# Side-chain swaps in a nanobody against a TrmB-domain protein

A lone arginine, set in a loop beside helices bearing lysines and glutamates, marked the site on this target, a bacterial protein containing a TrmB transcription regulator N-terminal domain. All structures and binding effects described here were computed, and none was tested by experiment.

Target sequence: MVENIILKQLGLNDNQILIYEYLLANGAQKASVIAKNTPLQRGVVYKTLDELIELKIIEKNEEENAIALFIPLHPSVLKSLAESKIRTAQNTFNHLESEIGSLISMYNLTNNKPGIEFYEGIEGVKKILSDSLTARETIYSYADFEAIEKNISQVNAQYRKKRNSEFITKKGLALDTPFAREFLKNYPKIDRDNVRLIPKIEIPFSSVMQIYDKKISYISFNENSSTTSIIITDPNLYAMHRYLFESLWNTAKSLDQTDSKTTIEPSL

Starting nanobody: QVQLQESGGGLVQPGGSLRLSCAASGDISGLVIVGWYRQSPGKQRELVATIDINGRRRHVYSVKGRFTISRENAKNAWYLQMNSLKPEDTGVYYCHAFDTSLDDSWGQGTQVTVSS

A model of the two together, with the target as the first chain:
């Protein structure tokens, strides 16, 4: 009996390898014949055959009133087994990537550091936005509507629809640009009333910031790199940013208040 | 992918109780908000109750104090305990899940009928 390294790497144990190689060499066989011609006890042979069937590398041919034959499938099915393992491993990796930021944040919090979660790309944007849908208070935000529309238009539309269906209130401060004014005109009045315009600065944000539940989140858009997304859990930074937001909010005006229209549209 | 299956609906008299169950298959680790919606005859589907990943529960005003949502992570399931049922609670109840990819998943619905 020659141990096959590749079959072991595919996850077969020694008994499974022994019986599978026997079937490859001898073709379809009765369990009694396999037990006679291997060093395995009869009970072990039946158990091992059931395991090989479950792996889908052999099959059992049962005709009525006949003794069952165990048939090796074409060895190409081993490629399907390997592909399934690759898919499972990739899914585990992708899942860990979506959770690793939370684990790092928990670690930092127990070591007297701010909770910081860092994510990249569009999946990171979705993670940040989905977190804000657990908000127990109004979400307070700063937004660059042009950057949002350029970089995450579809994702923002999905997020806004879900936020509204969950009745989560958002108050937004947006840079006062021609794009922002046109963008707000296309939104329902109730949403427009929750956005106020702040003076455009020489260097636009190219970002979104959200403040809720002792957290501050950022989505930063960069032309030369992937989108960066961060959540900071820190009650002191939250308190400072809430104060600064409220100060700007009290002096900012809605689109309708600046143009004699009566409506303002919230976004992100 | 998450697949959702409801059970526990049926016919009940006013003042009675039912417990709806939702079994999820697939990867529940990405679920942010789970819950129940209902669609009454001639009306649009409406939220009934949610529970988020932090365990925070929300019930709409019309069911507050009568319905209770709960979640059992070990079984990939959540439940709606419906007490003091009224005829206006009649409708199709859908379990619902929302994930970190901003996608909704829905069950097929289970009928709840409250009549004498």
């Amino acid at each position: 009996m020659v141990e096959n390294i590749i079959l072991k790497q595919l996850g077969l144990n020694d008994n499974q390898i022994l019986i599978y190689e026997y079937l490859l060499a001898n073709g379809a066989q009765k369990a009694s014949v396999i037990a006679k011609n291997t060093p395995l006890q009869r009970g072990v042979v039946y158990k091992t055959l059931d395991e090989l069937i479950e792996l889908k590398i052999i099959e059992k041919n049962e005709e009525e009133n006949a003794i069952a034959l165990f048939i090796p499938l074409h060895p190409s099915v081993l490629k399907s087994l390997a592909e399934s393992k690759i898919r499972t491993a990739q899914n585990t990796f992708n899942h860990l990537e979506s959770e690793i930021g939370s684990l790092i944040s928990m670690y930092n919090l127990t070591n007297n550091k701010p909770g910081i979660e860092f994510y990249e790309g569009i999946e990171g944007v979705k993670k940040i936005l989905s977190d804000s849908l657990t908000a127990r208070e109004t979400i307070y935000s700063y937004a660059d509507f042009e950057a949002i529309e350029k970089n995450i238009s579809q994702v923002n539309a999905q997020y806004r629809k879900k936020r509204n269906s969950e009745f989560i209130t958002k108050k937004g401060l947006a840079l006062d640009t021609p794009f922002a004014r046109e963008f707000l005109k296309n939104y329902p009045k109730i949403d427009r009333d929750n956005v106020r315009l702040i003076p455009k600065i020489e260097i636009p944000f190219s970002s979104v910031m959200q403040i809720y539940d002792k957290k501050i989140s950022y989505i930063s858009f960069n032309e030369n790199s992937s989108t960066t997304s961060i959540i900071i859990t820190d009650p002191n930074l939250y308190a400072m940013h809430r104060y600064l937001f409220e100060s700007l909010w009290n002096t900012a005006k809605s689109l309708d208040q600046t143009d004699s229209k009566t409506t303002i549209e919230p976004s992100l | 992918q998450v697949q959702l299956q409801e059970s526990g609906g049926g016919l009940v008299q006013p003042g009675g109780s039912l417990r709806l169950s939702c079994a999820a298959s697939g990867d529940i680790s990405g679920l942010v908000i789970v819950g129940w919606y209902r669609q009454s005859p001639g009306k649009q589907r409406e939220l009934v109750a949610t529970i988020d990943i932090n365990g925070r529960r929300r019930h709409v005003y019309s069911v507050k104090g009568r319905f209770t949502i709960s979640r059992e992570n070990a079984k990939n399931a959540w439940y709606l305990q419906m007490n003091s049922l009224k005829p206006e609670d009649t409708g199709v109840y859908y379990c619902h899940a929302f994930d970190t990819s901003l996608d909704d998943s829905w069950g097929q619905g289970t009928q709840v009928t409250v009549s004498s």

Residues were numbered sequentially along each chain, without an antibody numbering scheme. Each mutant was compared with the baseline, the best design up to that point. All swaps were in the nanobody, whose binding loops are called CDR1, CDR2 and CDR3.

## Threonine in place of Ile33, tyrosine in place of Leu102

Ile33 in CDR1 lay against the target's Leu133 and Glu166, and Leu102 in CDR3 against its Lys126 and Ser130. Predicted binding was greatly reduced, and no reliable pose emerged. Shrinking one hydrophobic side chain while enlarging another may have spoiled the fit.

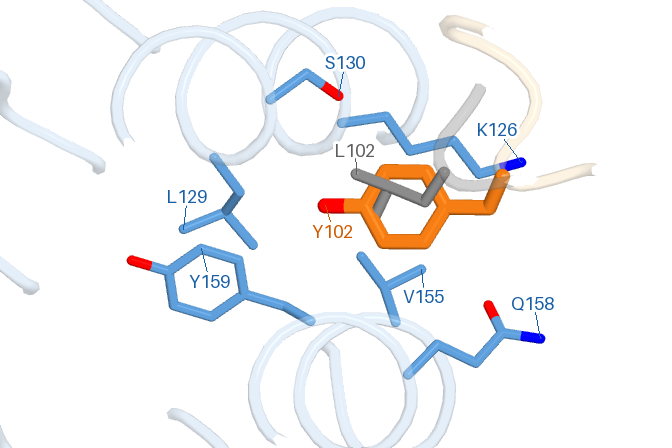
Tyrosine in place of Leu102 near target Lys126, Ser130 and Tyr159, with the old side chain gray, the new one orange and target residues blue. The close-ups each come from a single predicted structure, whose polar contacts are dashed; the text goes by what most predictions agree on, which may be fewer bonds.

## Glutamate in place of Val32 and Leu102, serine in place of Thr100

Val32 in CDR1 joined Leu102 against the target's Ser130, while Thr100 in CDR3 rested on its Lys127. This mutant was far inferior by the score and could not be placed with confidence. Charges at two nonpolar contacts were a plausible cause, since burying a carboxylate means stripping away its water.

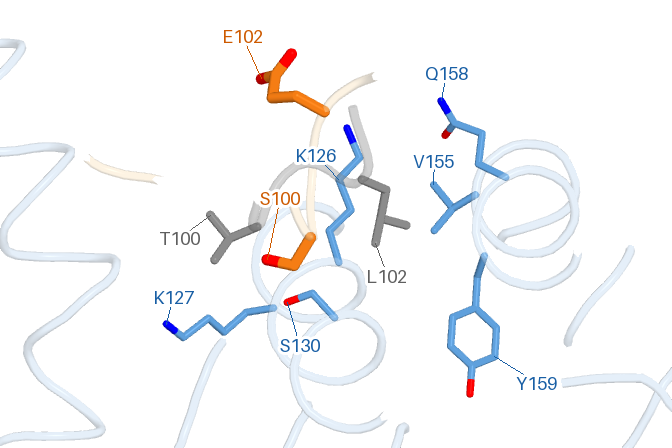
Glutamate in place of Leu102 and serine in place of Thr100, overlaid on the earlier pose near target Lys126, Lys127 and Ser130.

## Aspartate in place of Thr100

Thr100 offered only a neutral contact to the target's positively charged Lys127. Predicted binding improved. Aspartate kept the packing and added a salt bridge to the lysine, which probably explained the gain. This mutant became the baseline.

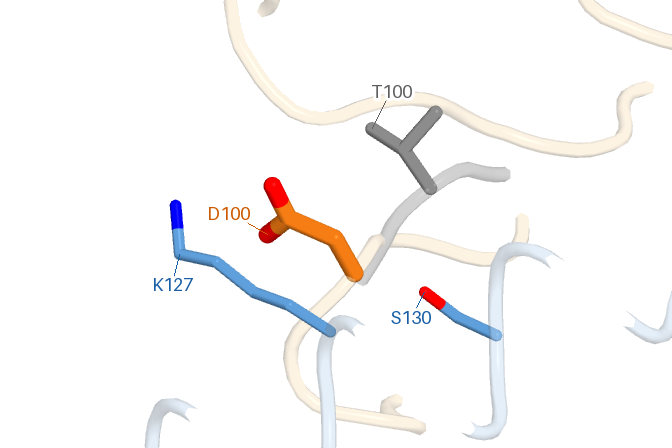
Aspartate in place of Thr100, with target Lys127 and Ser130.

## Methionine in place of Asn54, glycine in place of Asp99, proline in place of Leu102

Asn54 in CDR2 and Asp99 in CDR3 only grazed the target's Thr134 and Ser130, respectively, whereas Leu102 was packed against Lys126 and Ser130. Predicted binding fell sharply, with no dependable pose. Glycine loosens a backbone and proline constrains it, so CDR3 may have changed shape as well as losing its leucine.

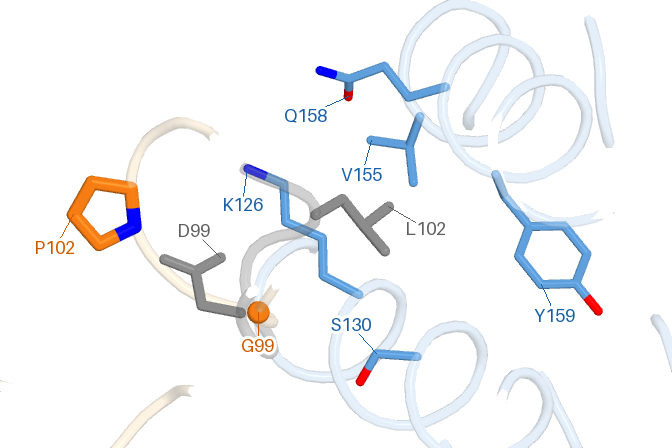
Proline in place of Leu102 and glycine in place of Asp99, overlaid on the earlier pose near target Lys126 and Ser130.

## Lysine in place of Ser29, arginine in place of Thr50, glutamate in place of Asp99

Ser29 in CDR1 had no stable partner in this baseline. Thr50 in CDR2 hydrogen-bonded to the target's Glu166, and Asp99 brushed its Ser130. Predicted binding was essentially unchanged, so the baseline stood. Arg50 formed a salt bridge with Glu166, while Lys29 and Glu99 made no lasting contact. Any benefit of the bridge may have been small or offset by the other swaps.

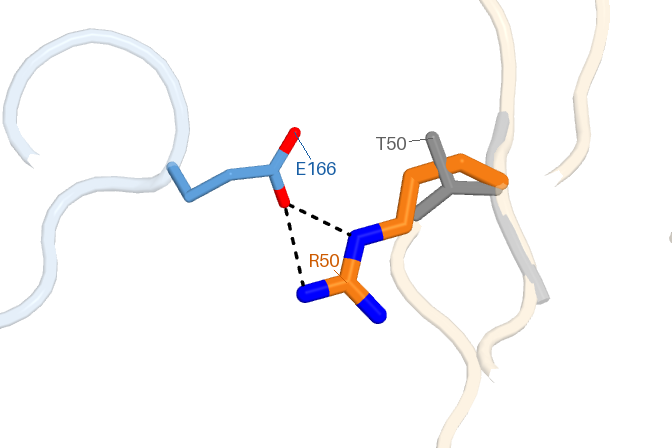
Arginine in place of Thr50 beside target Glu166, with the old binder overlaid on the new pose.

## Glycine in place of Phe98, leucine in place of Asp100, phenylalanine in place of Ser101

Within CDR3, Phe98 packed against the target's Leu133 and Lys162, Asp100 paired with Lys127, and Ser101 skimmed Lys126. The score placed this mutant far below the baseline, and its pose was uncertain. Removing both an aromatic ring and a charge pair probably cost more than new hydrophobic groups could repay.

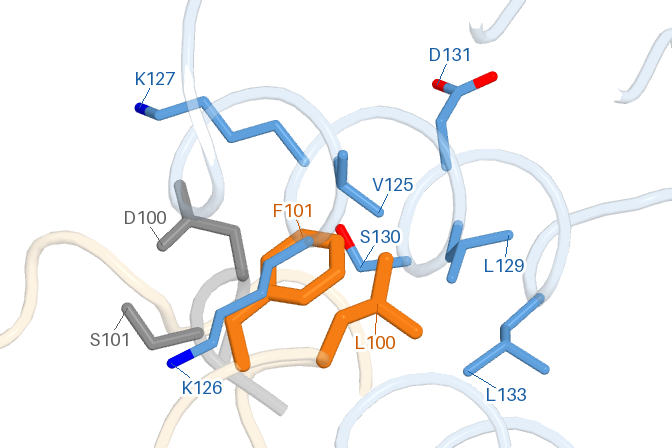
Leucine in place of Asp100 and phenylalanine in place of Ser101, overlaid on the earlier pose near target Lys126, Lys127 and Ser130.

## Alanine in place of Ser29, arginine in place of Ser101

Ser29 lacked a steady partner, and Ser101 lay at the edge of the target's Lys126. Predicted binding was reduced. Ala29 touched the target's His95, but Arg101 merely brushed Glu123, Lys126 and Ser130. An unpaired positive charge near lysines may have been unfavorable.

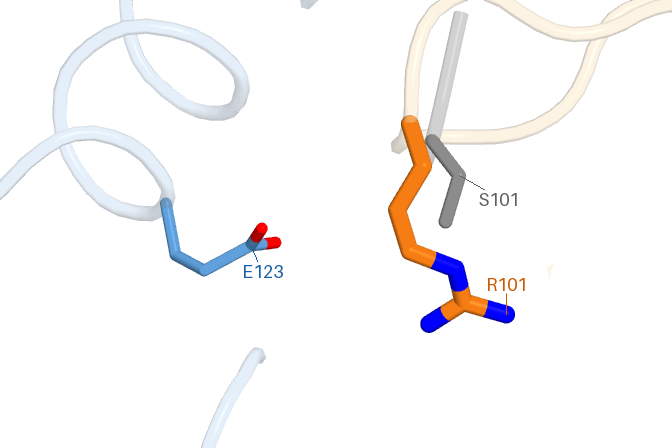
Arginine in place of Ser101 near target Glu123, with the old binder overlaid on the new pose.

## Tyrosine in place of Ile53, aspartate in place of Asn54

Both CDR2 residues lightly touched the target's Thr134. The mutant was inferior by the score. Neither replacement held a contact, and the nanobody shifted, gaining contacts with the target's Ser165 and Lys161 but losing packing on Leu133, Thr134 and Arg136. That exchange appeared to be a poor one.

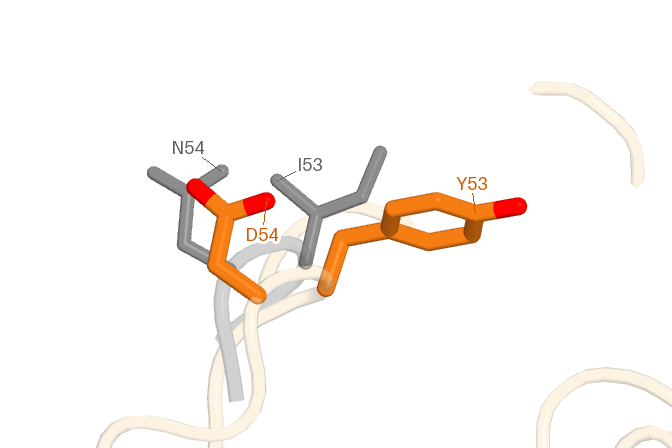
Aspartate in place of Asn54 and tyrosine in place of Ile53, with the old binder overlaid on the new pose and no target residue close enough to draw.

## Alanine in place of Asp52

Asp52 in CDR2 pressed against the target's uncharged Thr134. Predicted binding improved greatly, giving a new baseline. Alanine preserved the contact, while the nanobody's Asn54 and Arg56 gained hydrogen bonds to the backbone of target Thr134 and Leu133, respectively. Replacing a poorly compensated charge with a methyl group probably let the loop settle closer.

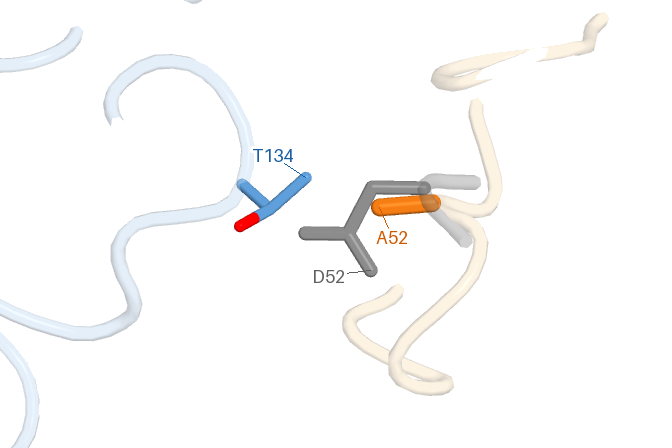
Alanine in place of Asp52, against target Thr134.

## Aspartate in place of His96, glutamine in place of Ser101

In this baseline, His96 of CDR3 scarcely reached the target's Lys162, and Ser101 hydrogen-bonded to its Glu123. The pair was superior by the score and was carried forward. Asp96 made a salt bridge with Lys162, and the longer Gln101 bonded to the Glu123 backbone while packing on Glu123 and Lys126. Either swap could have supplied the gain. Meanwhile, Asp100 traded its salt bridge with target Lys127 for a hydrogen bond between their backbones.

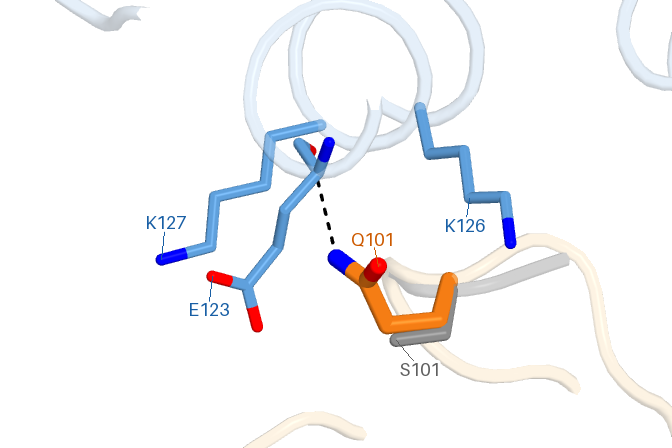
Glutamine in place of Ser101, with target Glu123, Lys126 and Lys127.

## Arginine in place of Ile33, glutamine in place of Phe98, alanine in place of Leu102

Ile33 and Phe98 flanked the target's Leu133, and Leu102 now reached Gln158 and Tyr159 as well as Lys126 and Ser130. A large drop in predicted binding followed, and no convincing pose was found. Together, the swaps probably dismantled the hydrophobic center of the interface.

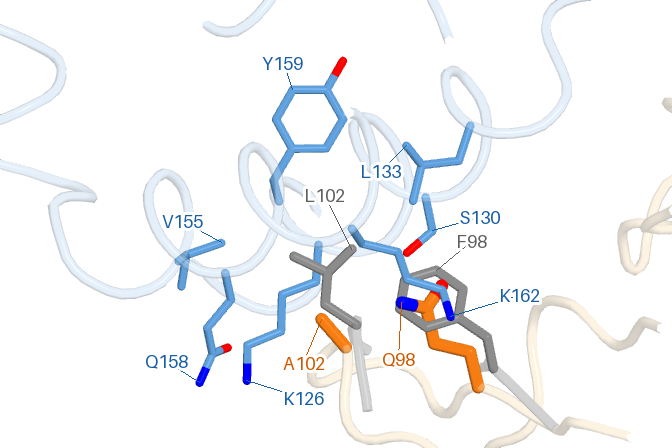
Alanine in place of Leu102 and glutamine in place of Phe98, near target Ser130, Leu133, Tyr159 and Lys162.

## Valine in place of Asn54, tryptophan in place of Arg58

Asn54 hydrogen-bonded to the target's Thr134 backbone and, through its own backbone, to Arg136. Arg58, also in CDR2, bonded to the backbone of target Glu166. Predicted binding was much reduced. Val54 only grazed Thr134, Trp58 found no steady partner, and the framework's Tyr37 lost its bond to target Lys162. The lost hydrogen bonds were the likely cause.

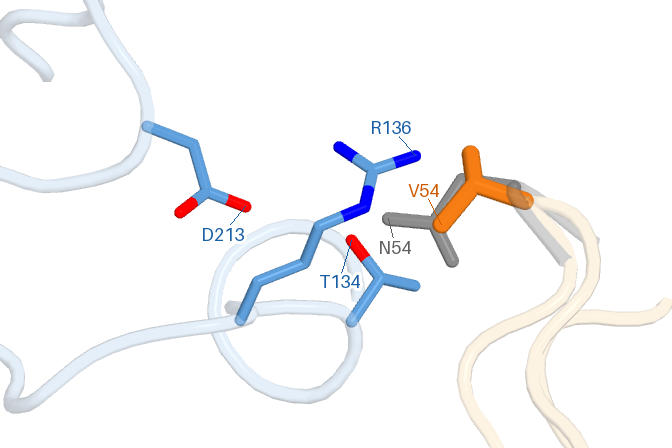
Valine in place of Asn54, near target Thr134, Arg136 and Asp213.

## Glutamate in place of Arg56 and Asp104, histidine in place of Asp96

Arg56 bonded to the target backbone at Leu133 and Ala135, lay on Arg136 and paired with Glu166. Asp96 and Asp104 in CDR3 both paired with target Lys162. Predicted binding stayed about level, and the baseline was retained. Glu56 formed a salt bridge with Arg136 and Arg58 took over the backbone bonds, but neither His96 nor Glu104 paired with Lys162. Gains in CDR2 may have balanced losses in CDR3.

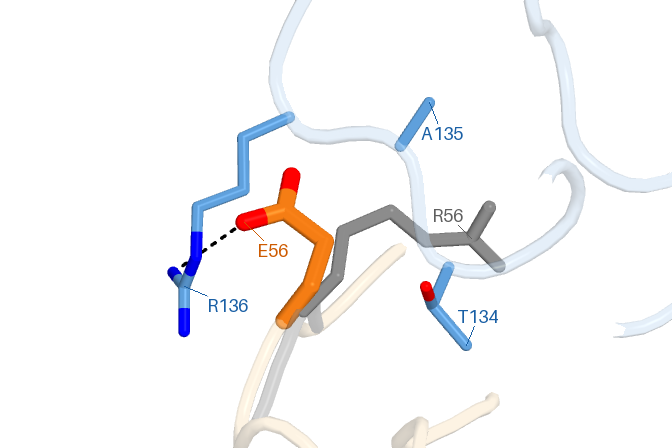
Glutamate in place of Arg56 near target Thr134, Ala135 and Arg136, with the old binder overlaid on the new pose.

## Phenylalanine in place of Asn54

Asn54 linked CDR2 to the target's Thr134 and Arg136. This single swap greatly reduced predicted binding. The ring barely met Arg136, and the nanobody's Arg56 lost its bonds to target Leu133 and Glu166. The small amide had apparently supported its neighbors' contacts as well as making its own.

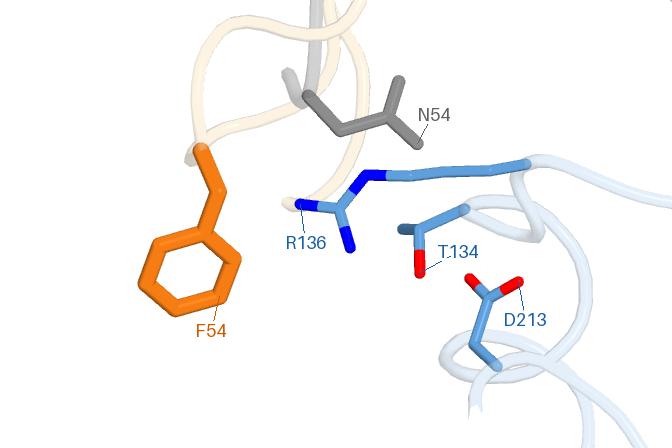
Phenylalanine in place of Asn54, near target Thr134, Arg136 and Asp213.

## Arginine in place of Thr50, glutamate in place of Arg56 and Asp104

Thr50 and Arg56 both engaged the target's Glu166, with Arg56 also lying against Arg136, while Asp104 paired with Lys162. Predicted binding was improved, and all three swaps entered the baseline.

Arg50 took over the salt bridge to Glu166 and the bond to the Leu133 backbone. Glu56 packed on Arg136 without a salt bridge, Glu104 packed and paired with Lys162, and Arg58 gained bonds to the backbone of target Ala135 and Phe167. Each swap had appeared earlier in a mutant with unchanged predicted binding, so context seemed to matter. Here Arg50 could assume Arg56's role without a like charge remaining against Arg136, and Asp96 was still present.

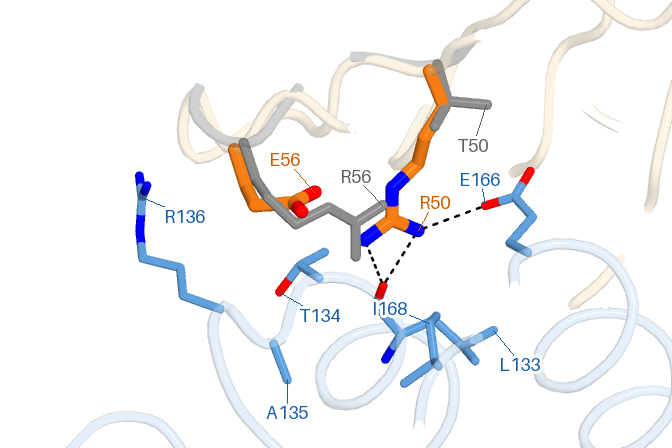
Glutamate in place of Arg56 and arginine in place of Thr50, with target Leu133, Arg136 and Glu166.

## Glutamine in place of Asn54, serine in place of Asp100

Asn54 still bonded to the target's Thr134 and Arg136, and Asp100 lay against Lys127. The mutant proved inferior by the score. Gln54 kept only the Thr134 bond, and Arg58 lost its bond to target Phe167. Ser100 retained the backbone bond to Lys127 and added one to Ser130, but no longer packed on the lysine. Either the longer amide or the lost charge could have been responsible.

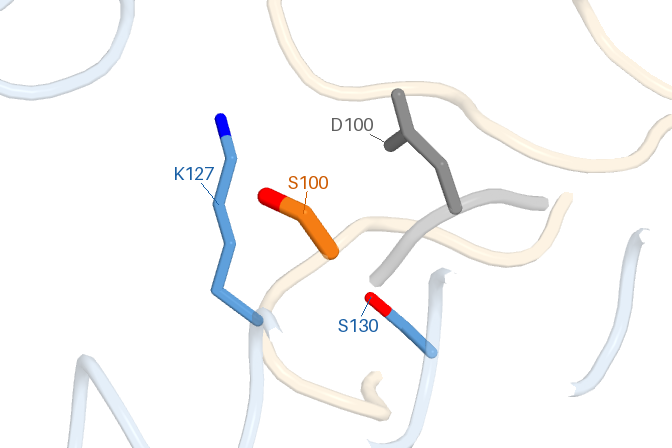
Serine in place of Asp100, with target Lys127 and Ser130.

## The final design and the target's preferences

The best design carried Arg50, Ala52, Glu56, Asp96, Asp100, Gln101 and Glu104. It was far superior to the start by the score, with a confidently modeled interface.

Final nanobody: QVQLQESGGGLVQPGGSLRLSCAASGDISGLVIVGWYRQSPGKQRELVARIAINGERRHVYSVKGRFTISRENAKNAWYLQMNSLKPEDTGVYYCDAFDDQLDESWGQGTQVTVSS

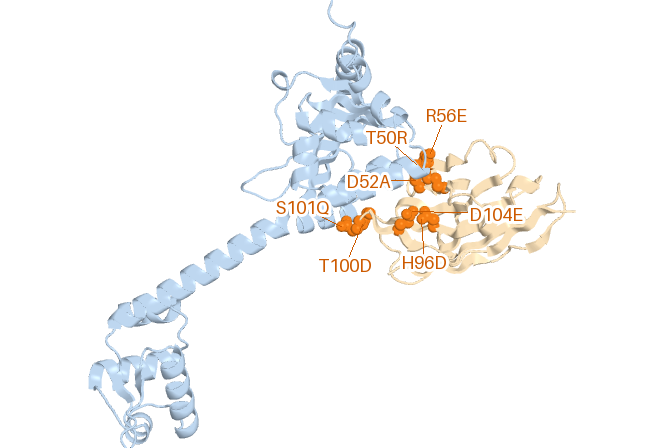
The final complex, with the target pale blue, the nanobody pale orange and side chains that differ from the start as orange spheres.

The predictions favored a hydrophobic center, with the nanobody's Ile33 and Phe98 on target Leu133, and Val32 and Leu102 around target Ser130. Every mutant that altered these residues lost a reliable pose, although none changed just one position. The framework's Leu47 and Val60 added packing on target Phe167.

Around that center, the models favored acidic side chains at nanobody positions 96 and 104 facing Lys162, aspartate at 100 beside Lys127, and glutamine at 101 along Glu123. Arginine at 50 suited the target's Glu166 when accompanied by glutamate at 56 and 104. Along the target stretch from Thr134 to Arg136, they preferred a small, uncharged residue at 52, with Asn54 and Arg58 bonding to the target backbone.

The choices to avoid, by these predictions, were aspartate at 52, replacement of Asn54, especially by a bulky hydrophobic group, and charged or shortened side chains in the hydrophobic center.